# Antibody Fv design against a bacterial cupin domain-containing protein

Target, a bacterial cupin domain-containing protein: MNKYNISDFVRGWIVGGFEPTLFNTTDVEFAIQEFKKGDKEANHCHKIATEITVIVQGKALMKDMILNKGDIVKISPGEYTNFEALEDTTTAVIKLPGALNDKYLEE

Starting Fv, with VH and VL each numbered sequentially: VH: QVQLQQSGAELVRPGTSVKISCKASGYTFTDRNAGWVKQRPGHGLEWIGDINTRILFANYNEKFKGKATLTADTSSSTAYMQLSSLTSEDSAVYFCATDSRFTYYWGQGTTLTVSS VL: DIQMTQSSSSFSVSLGDRTTITCKASEDLYGEVAWFQQKPGNAPRLLISGADILQTGVPSRFSGSGSGKDYTLSITSLQTEDVATYYCQQTDDASRTFGGGTKLEIK

Computed backbone of the complex, before any changes:
């Protein structure tokens, strides 16, 4: 078995149909993402993938819901969501399936 | 090594259609999207759209909806782009490209000339 | 669509000089920027992905940087083979918009 660090990957994306990756697949994408307090992601959706986001550490705001450590959101294809870190925050993200170029901003 | 081999140059009349092919080798075809780019002299690069080759889901830049149709044949590892109702504005070099999140490989380009 | 603006359409620079090419996005891109080099009669060549990841076989005098809406391609010690047109592309959302291109020339 080999040891890796999340810094070996681009923007925390560890598994999926991209390089570098620990496991090349289009069945799933997996990331650990780190945010500084105040970091934001604009409103967007995925048309193919279901996203599951877990707050591993910290506190975030997603579509007017405050999420604390241990909270989980499931985001269906076509459902718009956003993100704001209310403190330094770590998330775990799974997308099923792993669909490349599947991000759409609200017009 | 990844290679994208495009079909040859086309000289066609206005109002017709053309289908450009892009044959992939050196990777698993269904692991990457196939993207398409237009380049006219003086106009830079324009993204036409891409197709998810695993589920055959195509997405288009709004400008090219109704103009371009993207398909793929997984058994031959080949992506296709059909351009319809051709006008002189469609005369350009067209590139296919693999679209993985962090790596692009490009085909050699296909020159389309639409002339009366 | 996310707009990508390269503010200069061309530069004339001296051999050996340091040169920067800038690209500004209408939306935050989170480091999802690619830079391409294109010489006449050829397909574009990927130089940089993910804003700062140098591609295999690209000389180390090329580098990328940036965050948010502002991204830069740098060439240190300009060489004659660097005469080309350079494009940025946002790779964040499905529109995959290119900048207008910047042509480098030797004075």
């Amino acid at each position: 078995m080999n040891k890796y660090n999340i810094s070996d990957f681009v923007r925390g994306w560890i598994v999926g149909g991209f390089e570098p990756t620990l496991f090349n697949t289009t069945d799933v994408e997996f990331a650990i993402q780190e945010f500084k307090k105040g970091d934001k992601e604009a409103n967007h959706c995925h048309k193919i993938a279901t996203e599951i986001t877990v707050i591993v550490q910290g506190k975030a705001l997603m579509k007017d819901m405050i999420l604390n450590k241990g909270d989980i959101v499931k985001i269906s294809p076509g459902e718009y969501t956003n993100f704001e870190a209310l403190e330094d925050t770590t998330t775990a993200v799974i997308k099923l399936p792993g669909a490349l170029n599947d991000k759409y901003l609200e017009e | 090594q990844v290679q994208l081999q495009q079909s040859g140059a086309e000289l066609v009349r206005p109002g017709t259609s053309v289908k450009i092919s892009c044959k992939a080798s050196g990777y698993t075809f269904t692991d990457r999207n196939a993207g398409w780019v237009k380049q006219r002299p003086g106009h830079g690069l324009e993204w036409i759209g891409d197709i998810n080759t695993r589920i055959l889901f195509a997405n288009y830049n709004e400008k090219f909806k109704g103009k371009a149709t993207l398909t793929a044949d997984t058994s031959s590892s080949t992506a296709y782009m059909q351009l319809s109702s051709l006008t002189s504005e469609d005369s350009a070099v067209y590139f296919c490209a693999t679209d993985s999140r962090f790596t692009y490989y490009w085909g050699q380009g296909t020159t389309l000339t639409v002339s009366s | 669509d996310i707009q990508m603006t390269q503010s200069s359409s061309s530069f004339s620079v001296s051999l050996g000089d340091r040169t920067t090419i800038t690209c500004k996005a209408s939306e935050d891109l989170y480091g999802e920027v690619a830079w391409f080099q294109q010489k006449p009669g050829n397909a574009p060549r990927l130089l940089i992905s993910g804003a700062d990841i140098l591609q295999t076989g690209v000389p180390s005098r090329f580098s990328g940087s940036g965050s948010g809406k502002d991204y830069t391609l740098s060439i240190t010690s300009l060489q004659t083979e660097d005469v080309a047109t350079y494009y940025c592309q946002q790779t964040d959302d499905a529109s995959r918009t290119f900048g207008g291109g910047t042509k480098l020339e030797i004075k």

All structures and binding outcomes here were computed, with no experimental affinity measurements behind them.

## 1. VL E32D

With VL E32D introduced, the predicted verdict for binding was impairment. The shorter CDR-L1 acid kept its salt bridge to target Arg11, while VL Asp92 stopped packing on target Lys103. Conserving the charge was not enough, though the contacts left the cause unclear.

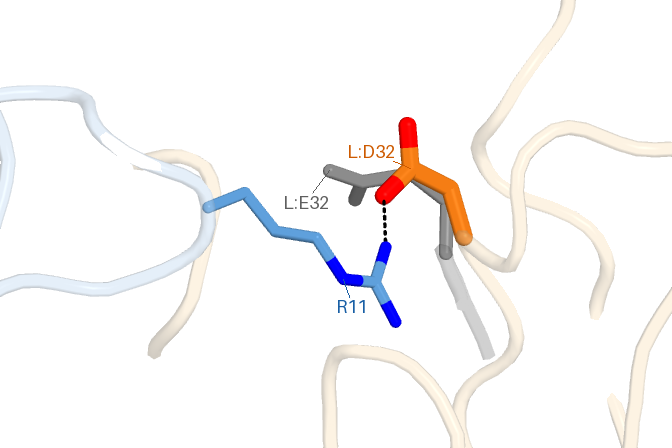
VL E32D beside target Arg11, with the old side chain gray, the new one orange and target residues blue. In every panel, a dashed line is a polar contact in that particular model; the discussion ignores those that don't recur across predictions.

## 2. VH N52D + R54V

In silico, VH N52D + R54V lowered affinity. In CDR-H2, Arg54 had packed on and hydrogen-bonded to target Thr26, which the short, nonpolar valine only grazed. Position 52 stayed marginal, and VH Asn33 lost its hydrogen bond to the target's Leu100 backbone. Either lost bond could have contributed.

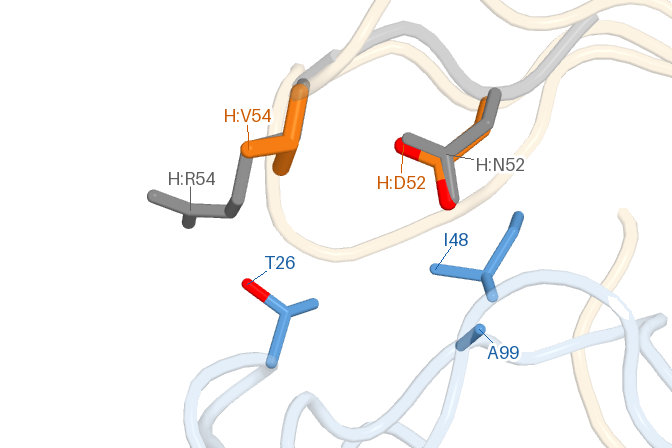
VH R54V + N52D with target Thr26, Ile48 and Ala99.

## 3. VH F102Y + VL R96L

VH F102Y + VL R96L probably made no difference to modelled binding, and the baseline stayed. The CDR-H3 tyrosine kept phenylalanine's packing on target Val10 but lost Phe18. In CDR-L3, leucine still packed on target Asn101, without arginine's hydrogen bond. New bonds to the target backbone elsewhere may have compensated.

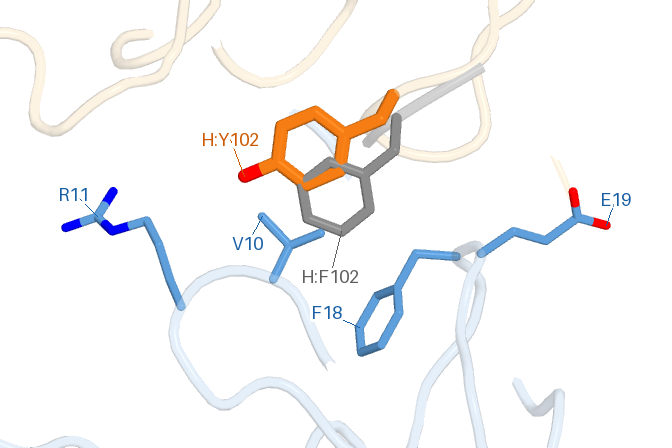
VH F102Y with target Val10, Arg11, Phe18 and Glu19.

## 4. VH I55R + VL D92G

The binder was changed by VH I55R + VL D92G. What followed for predicted binding was impairment. CDR-H2 position 55 traded a hydrophobic contact with target Ile48 for packing on Pro97. Glycine in CDR-L3 gave up both packing and a salt bridge with target Lys103. The candidate could not separate these plausible costs.

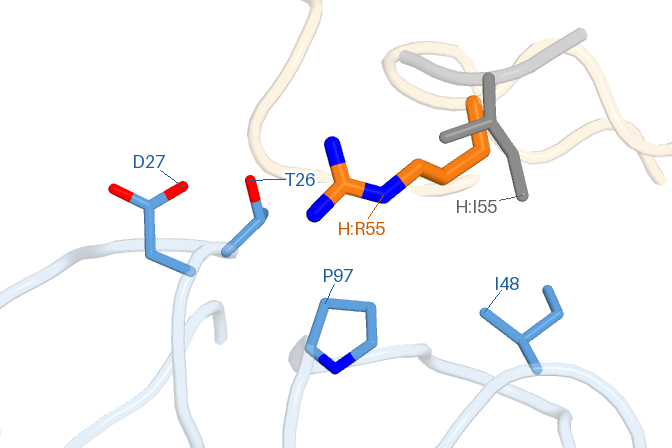
VH I55R with target Thr26, Asp27, Ile48 and Pro97.

## 5. VH F102H + VL Y30Q

Once VH F102H + VL Y30Q went in, the computed verdict was weaker binding. The smaller, more polar histidine left the target's hydrophobic Val10 and Phe18. The CDR-L1 glutamine gained contacts with target Arg11 and the Lys40 backbone, but lost tyrosine's packing on Glu41 and bond to the Ala42 backbone. The new contacts apparently did not replace two aromatic rings.

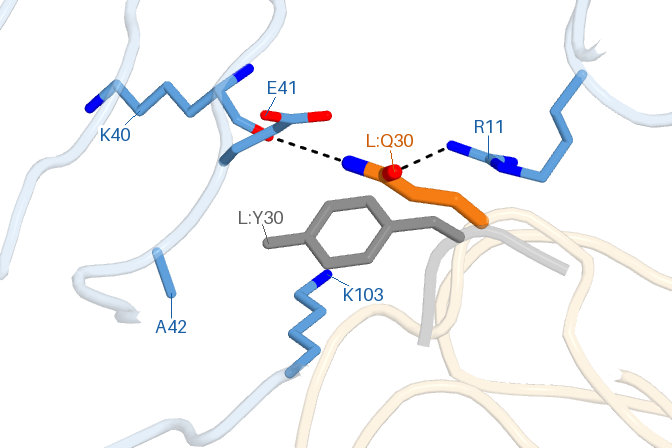
VL Y30Q with target Arg11, Lys40, Glu41, Ala42 and Lys103.

## 6. VH D31L + VL D92L

In silico, VH D31L + VL D92L left affinity about the same, and neither swap was kept. In CDR-H1, where aspartate had made only glancing contact, leucine packed along the target's Asn24–Thr26 loop. VL Leu92 exchanged the salt bridge to target Lys103 for packing on Leu105. A gain and a loss may have cancelled.

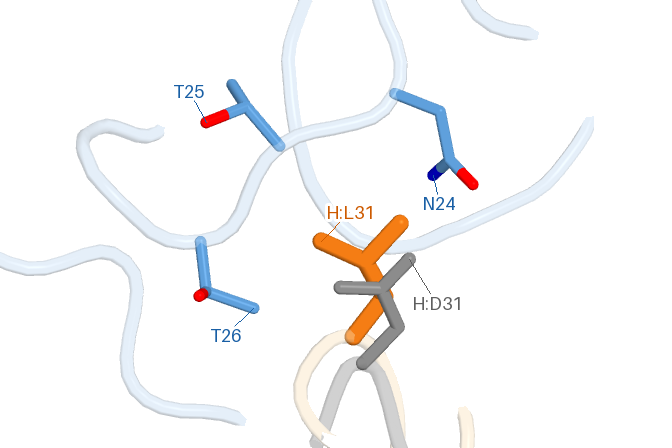
VH D31L with target Asn24, Thr25 and Thr26.

## 7. VH R101K

VH R101K was predicted to make little difference to binding, so arginine stayed. Lysine preserved this CDR-H3 position's packing on target Trp13 and Phe18. It lost the salt bridge to target Glu29 but also avoided the like charge of Lys95. A long side chain against the rings seemed to matter more than that ion pair.

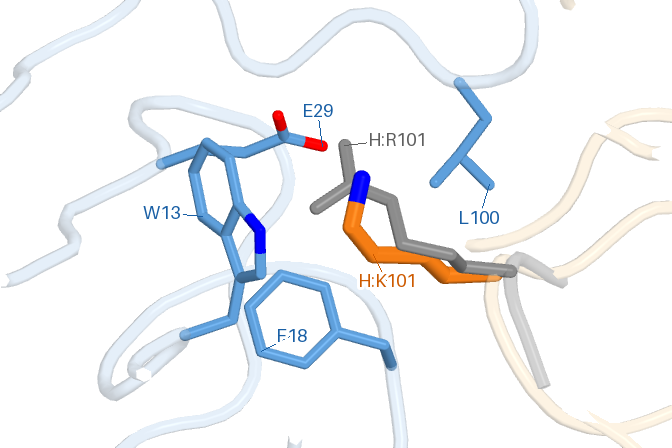
VH R101K with target Trp13, Phe18, Glu29 and Leu100.

## 8. VL D92L

This candidate carried VL D92L alone. What followed was a drop in predicted binding. Leucine packed on target Lys103 and Leu105, but that apparently could not replace aspartate's salt bridge to Lys103. By comparison, VH D31L had probably offset this cost in candidate 6.

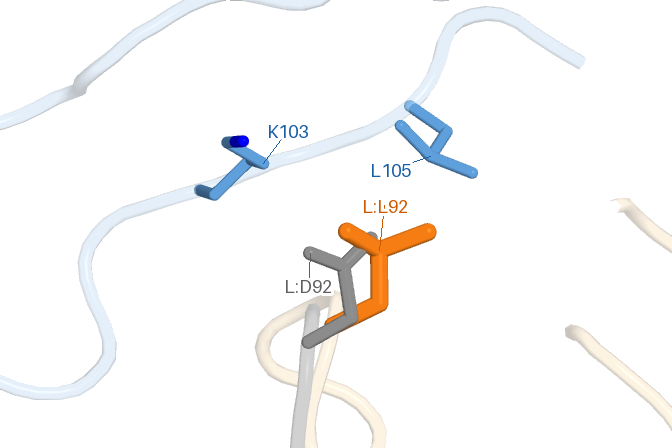
VL D92L with target Lys103 and Leu105.

## 9. VH D31F + S100N

With VH D31F + S100N introduced, the predicted verdict was improvement, and this became the baseline. Phenylalanine packed along target Asn24, Thr25 and Thr26, much as leucine had. In CDR-H3, asparagine reached target Phe18, where serine had only brushed Gly17 and Leu100. Both swaps filled underused positions, and neither could be credited alone.

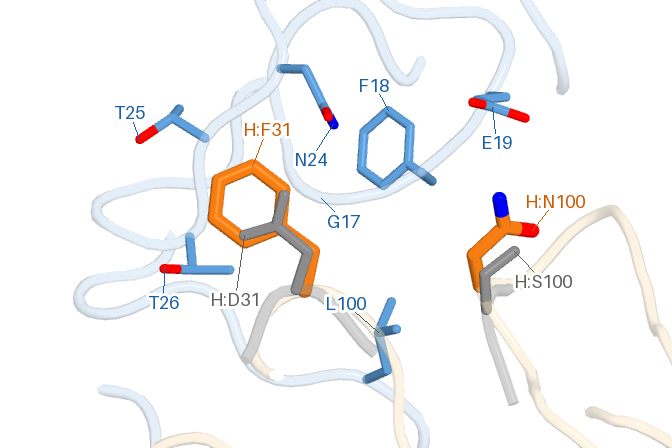
VH D31F + S100N with target Gly17, Phe18, Glu19, Asn24–Thr26 and Leu100.

## 10. VH F31Y + R101N

In silico, VH F31Y + R101N reduced affinity relative to the new baseline. Tyrosine preserved the packing on target Asn24–Thr26. The short asparagine at VH 101, however, lost target Trp13, Phe18 and Glu29. Since lysine had been tolerated without the salt bridge, lost packing on the rings was the likelier cause.

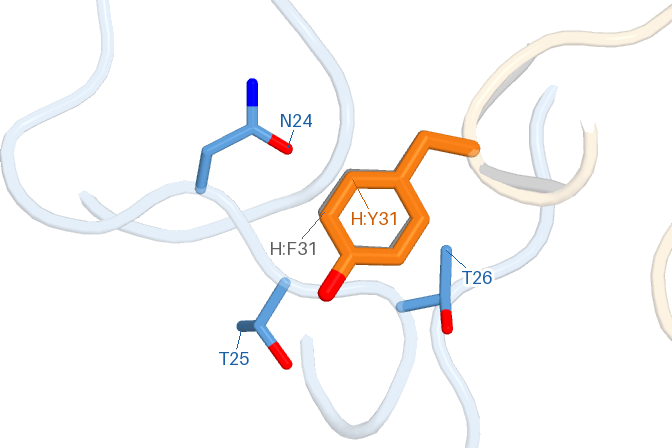
VH F31Y with target Asn24, Thr25 and Thr26.

## 11. VH N33Y + N52R

VH N33Y + N52R was predicted to impair binding severely. Tyrosine in CDR-H1 packed on target Leu100 and Asn101 but forfeited asparagine's hydrogen bond to the Leu100 backbone. Arginine kept position 52's contact with target Ile48 and added packing and a hydrogen bond at Asn101. Packing on target Lys47 and Val10 loosened elsewhere, suggesting that the extra bulk disturbed the fit.

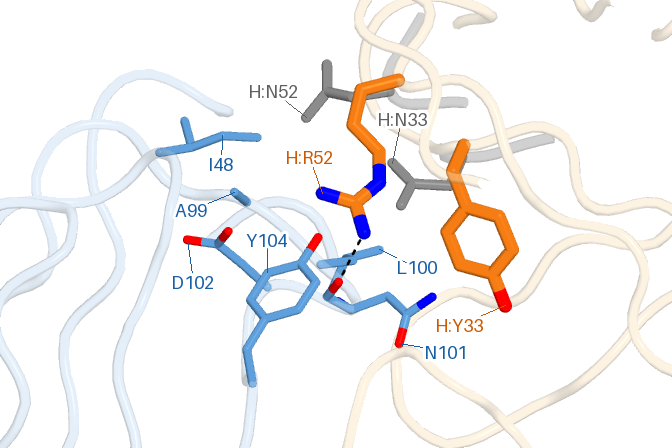
VH N52R + N33Y with target Ile48, Ala99–Asp102 and Tyr104.

## 12. VL G31D + D92N

The binder received VL G31D + D92N. What followed for modelled binding was impairment. CDR-L1 Gly31 had bonded to target Arg11 through its backbone, and aspartate barely reached that residue despite its complementary charge. VL Asn92 reduced the salt bridge with target Lys103 to a neutral hydrogen bond. Either change could have been responsible.

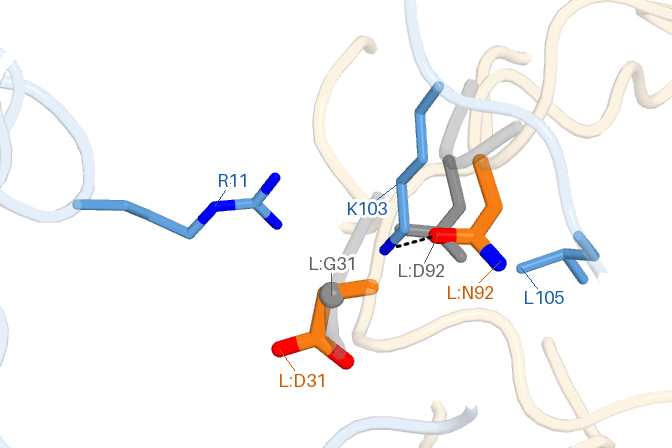
VL D92N + G31D with target Arg11, Lys103 and Leu105.

## 13. VH F102W

With VH F102W in place, the computed verdict was stronger binding, and the swap joined the baseline. Phenylalanine had packed on target Val10, Trp13 and Phe18, whereas tryptophan packed on Val10 and Phe18. Its larger ring may have covered this hydrophobic patch better, but the contacts alone did not explain the gain.

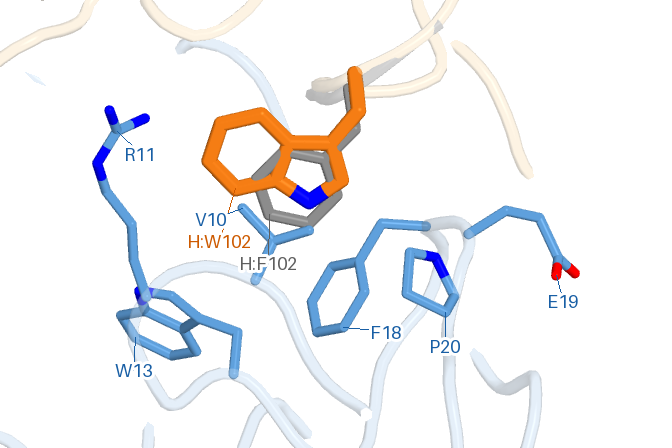
VH F102W with target Val10, Arg11, Trp13 and Phe18–Pro20.

## 14. VH N33A

In silico, VH N33A lowered affinity sharply. Alanine lost the hydrogen bond to the target's Leu100 backbone and made no stable contact instead. This lone swap isolated the importance of VH Asn33. Together with the tyrosine candidate, it suggested that the site needed a compact hydrogen-bonding side chain.

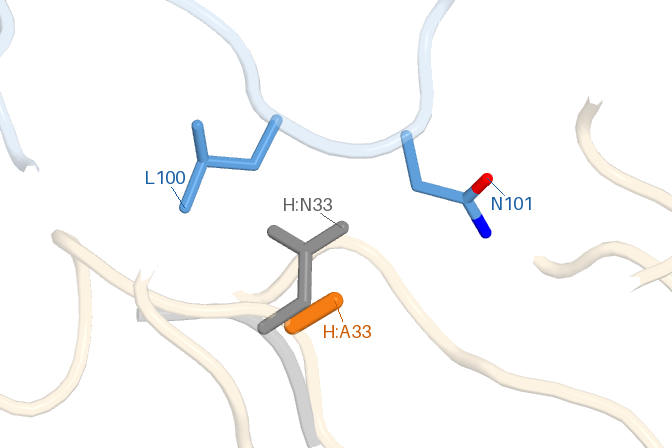
VH N33A with target Leu100 and Asn101.

## 15. VH L56S + D99F

VH L56S + D99F probably improved binding, by the prediction, and both swaps entered the baseline. CDR-H2 position 56 made no lasting target contact either way. In CDR-H3, aspartate's packing on target Leu100 gave way to phenylalanine's on Asn101, while VH Asn33, Asp50 and Asn59 gained contacts with the same loop. A snugger fit there was plausible, though the serine's share remained unknown.

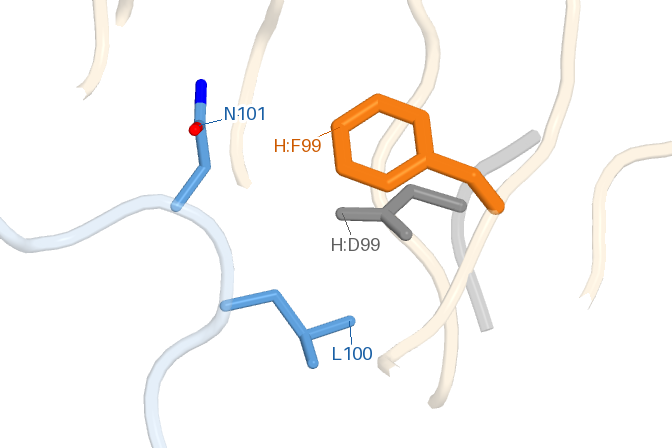
VH D99F with target Leu100 and Asn101.

## 16. VH F31Y + N100V

The baseline was changed by VH F31Y + N100V. What followed was a large loss of predicted binding. Tyrosine this time retained only target Thr26. Valine lost asparagine's packing on target Phe18 and Leu100 and its hydrogen bond to Glu19, and VH Asn59 and Phe99 let go of target Asn101. The branched valine may have rearranged CDR-H3, but neither swap was tested alone.

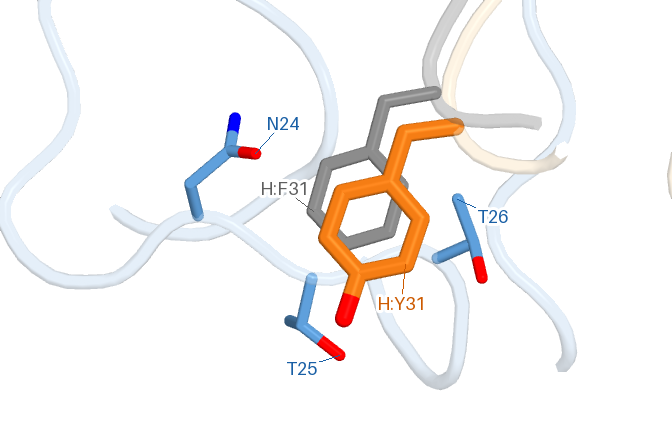
VH F31Y with target Asn24, Thr25 and Thr26.

## 17. VH D50V

With VH D50V introduced, the predicted verdict was weaker binding. CDR-H2 Asp50 had packed on and hydrogen-bonded to target Asn101, which valine scarcely touched. VH Asn59 also lost its bonds to target Asn101 and Tyr104. A new salt bridge from VH Arg54 to target Asp27 apparently could not make up for the disrupted polar network.

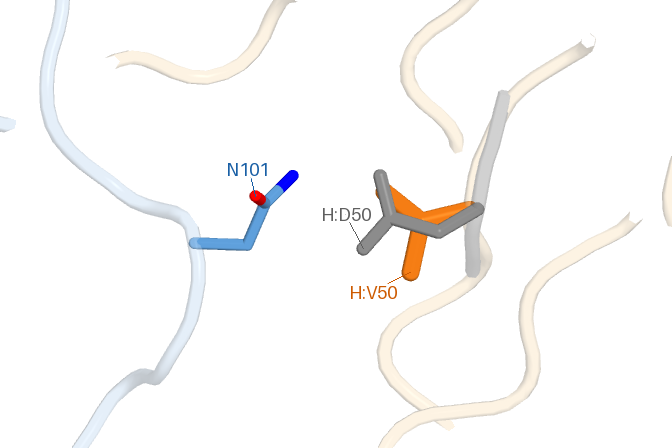
VH D50V with target Asn101.

## What the predictions favored for this target

Candidate 15 was the best design, with a confidently modelled interface and far better predicted binding than the start. It carried VH D31F + L56S + D99F + S100N + F102W, with VL unchanged.

Final sequence: VH: QVQLQQSGAELVRPGTSVKISCKASGYTFTFRNAGWVKQRPGHGLEWIGDINTRISFANYNEKFKGKATLTADTSSSTAYMQLSSLTSEDSAVYFCATFNRWTYYWGQGTTLTVSS VL: DIQMTQSSSSFSVSLGDRTTITCKASEDLYGEVAWFQQKPGNAPRLLISGADILQTGVPSRFSGSGSGKDYTLSITSLQTEDVATYYCQQTDDASRTFGGGTKLEIK

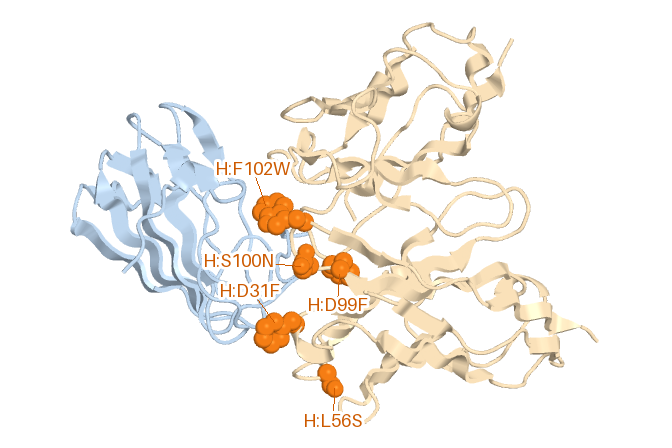
The final complex, with the target pale blue, the binder pale orange and side chains that differ from the start as orange spheres.

The predictions favored precise polar partners for the target's Leu100–Tyr104 loop: VH Asn33 at the Leu100 backbone, VH Asp50 at Asn101 and VL Asp92 at Lys103. Single swaps supported all three. VH Asn59 and Phe99 also engaged this loop in the best design.

At the target's Val10, Trp13 and Phe18 patch, they favored tryptophan at VH 102 and a long arginine or lysine at VH 101. Evidence from paired swaps also supported a sizeable hydrophobic residue at VH 31 against target Asn24–Thr26, asparagine at VH 100 beside target Phe18 and Glu19, and keeping VL Tyr30 and Gly31 near target Arg11.

The changes to avoid were replacing VH Asn33, removing the acid at VH 50 or VL 92, and shortening VL Glu32. Short side chains at VH 101, histidine at VH 102 and added bulk at VH 33 and 52 also looked unfavorable, though each appeared only in paired swaps.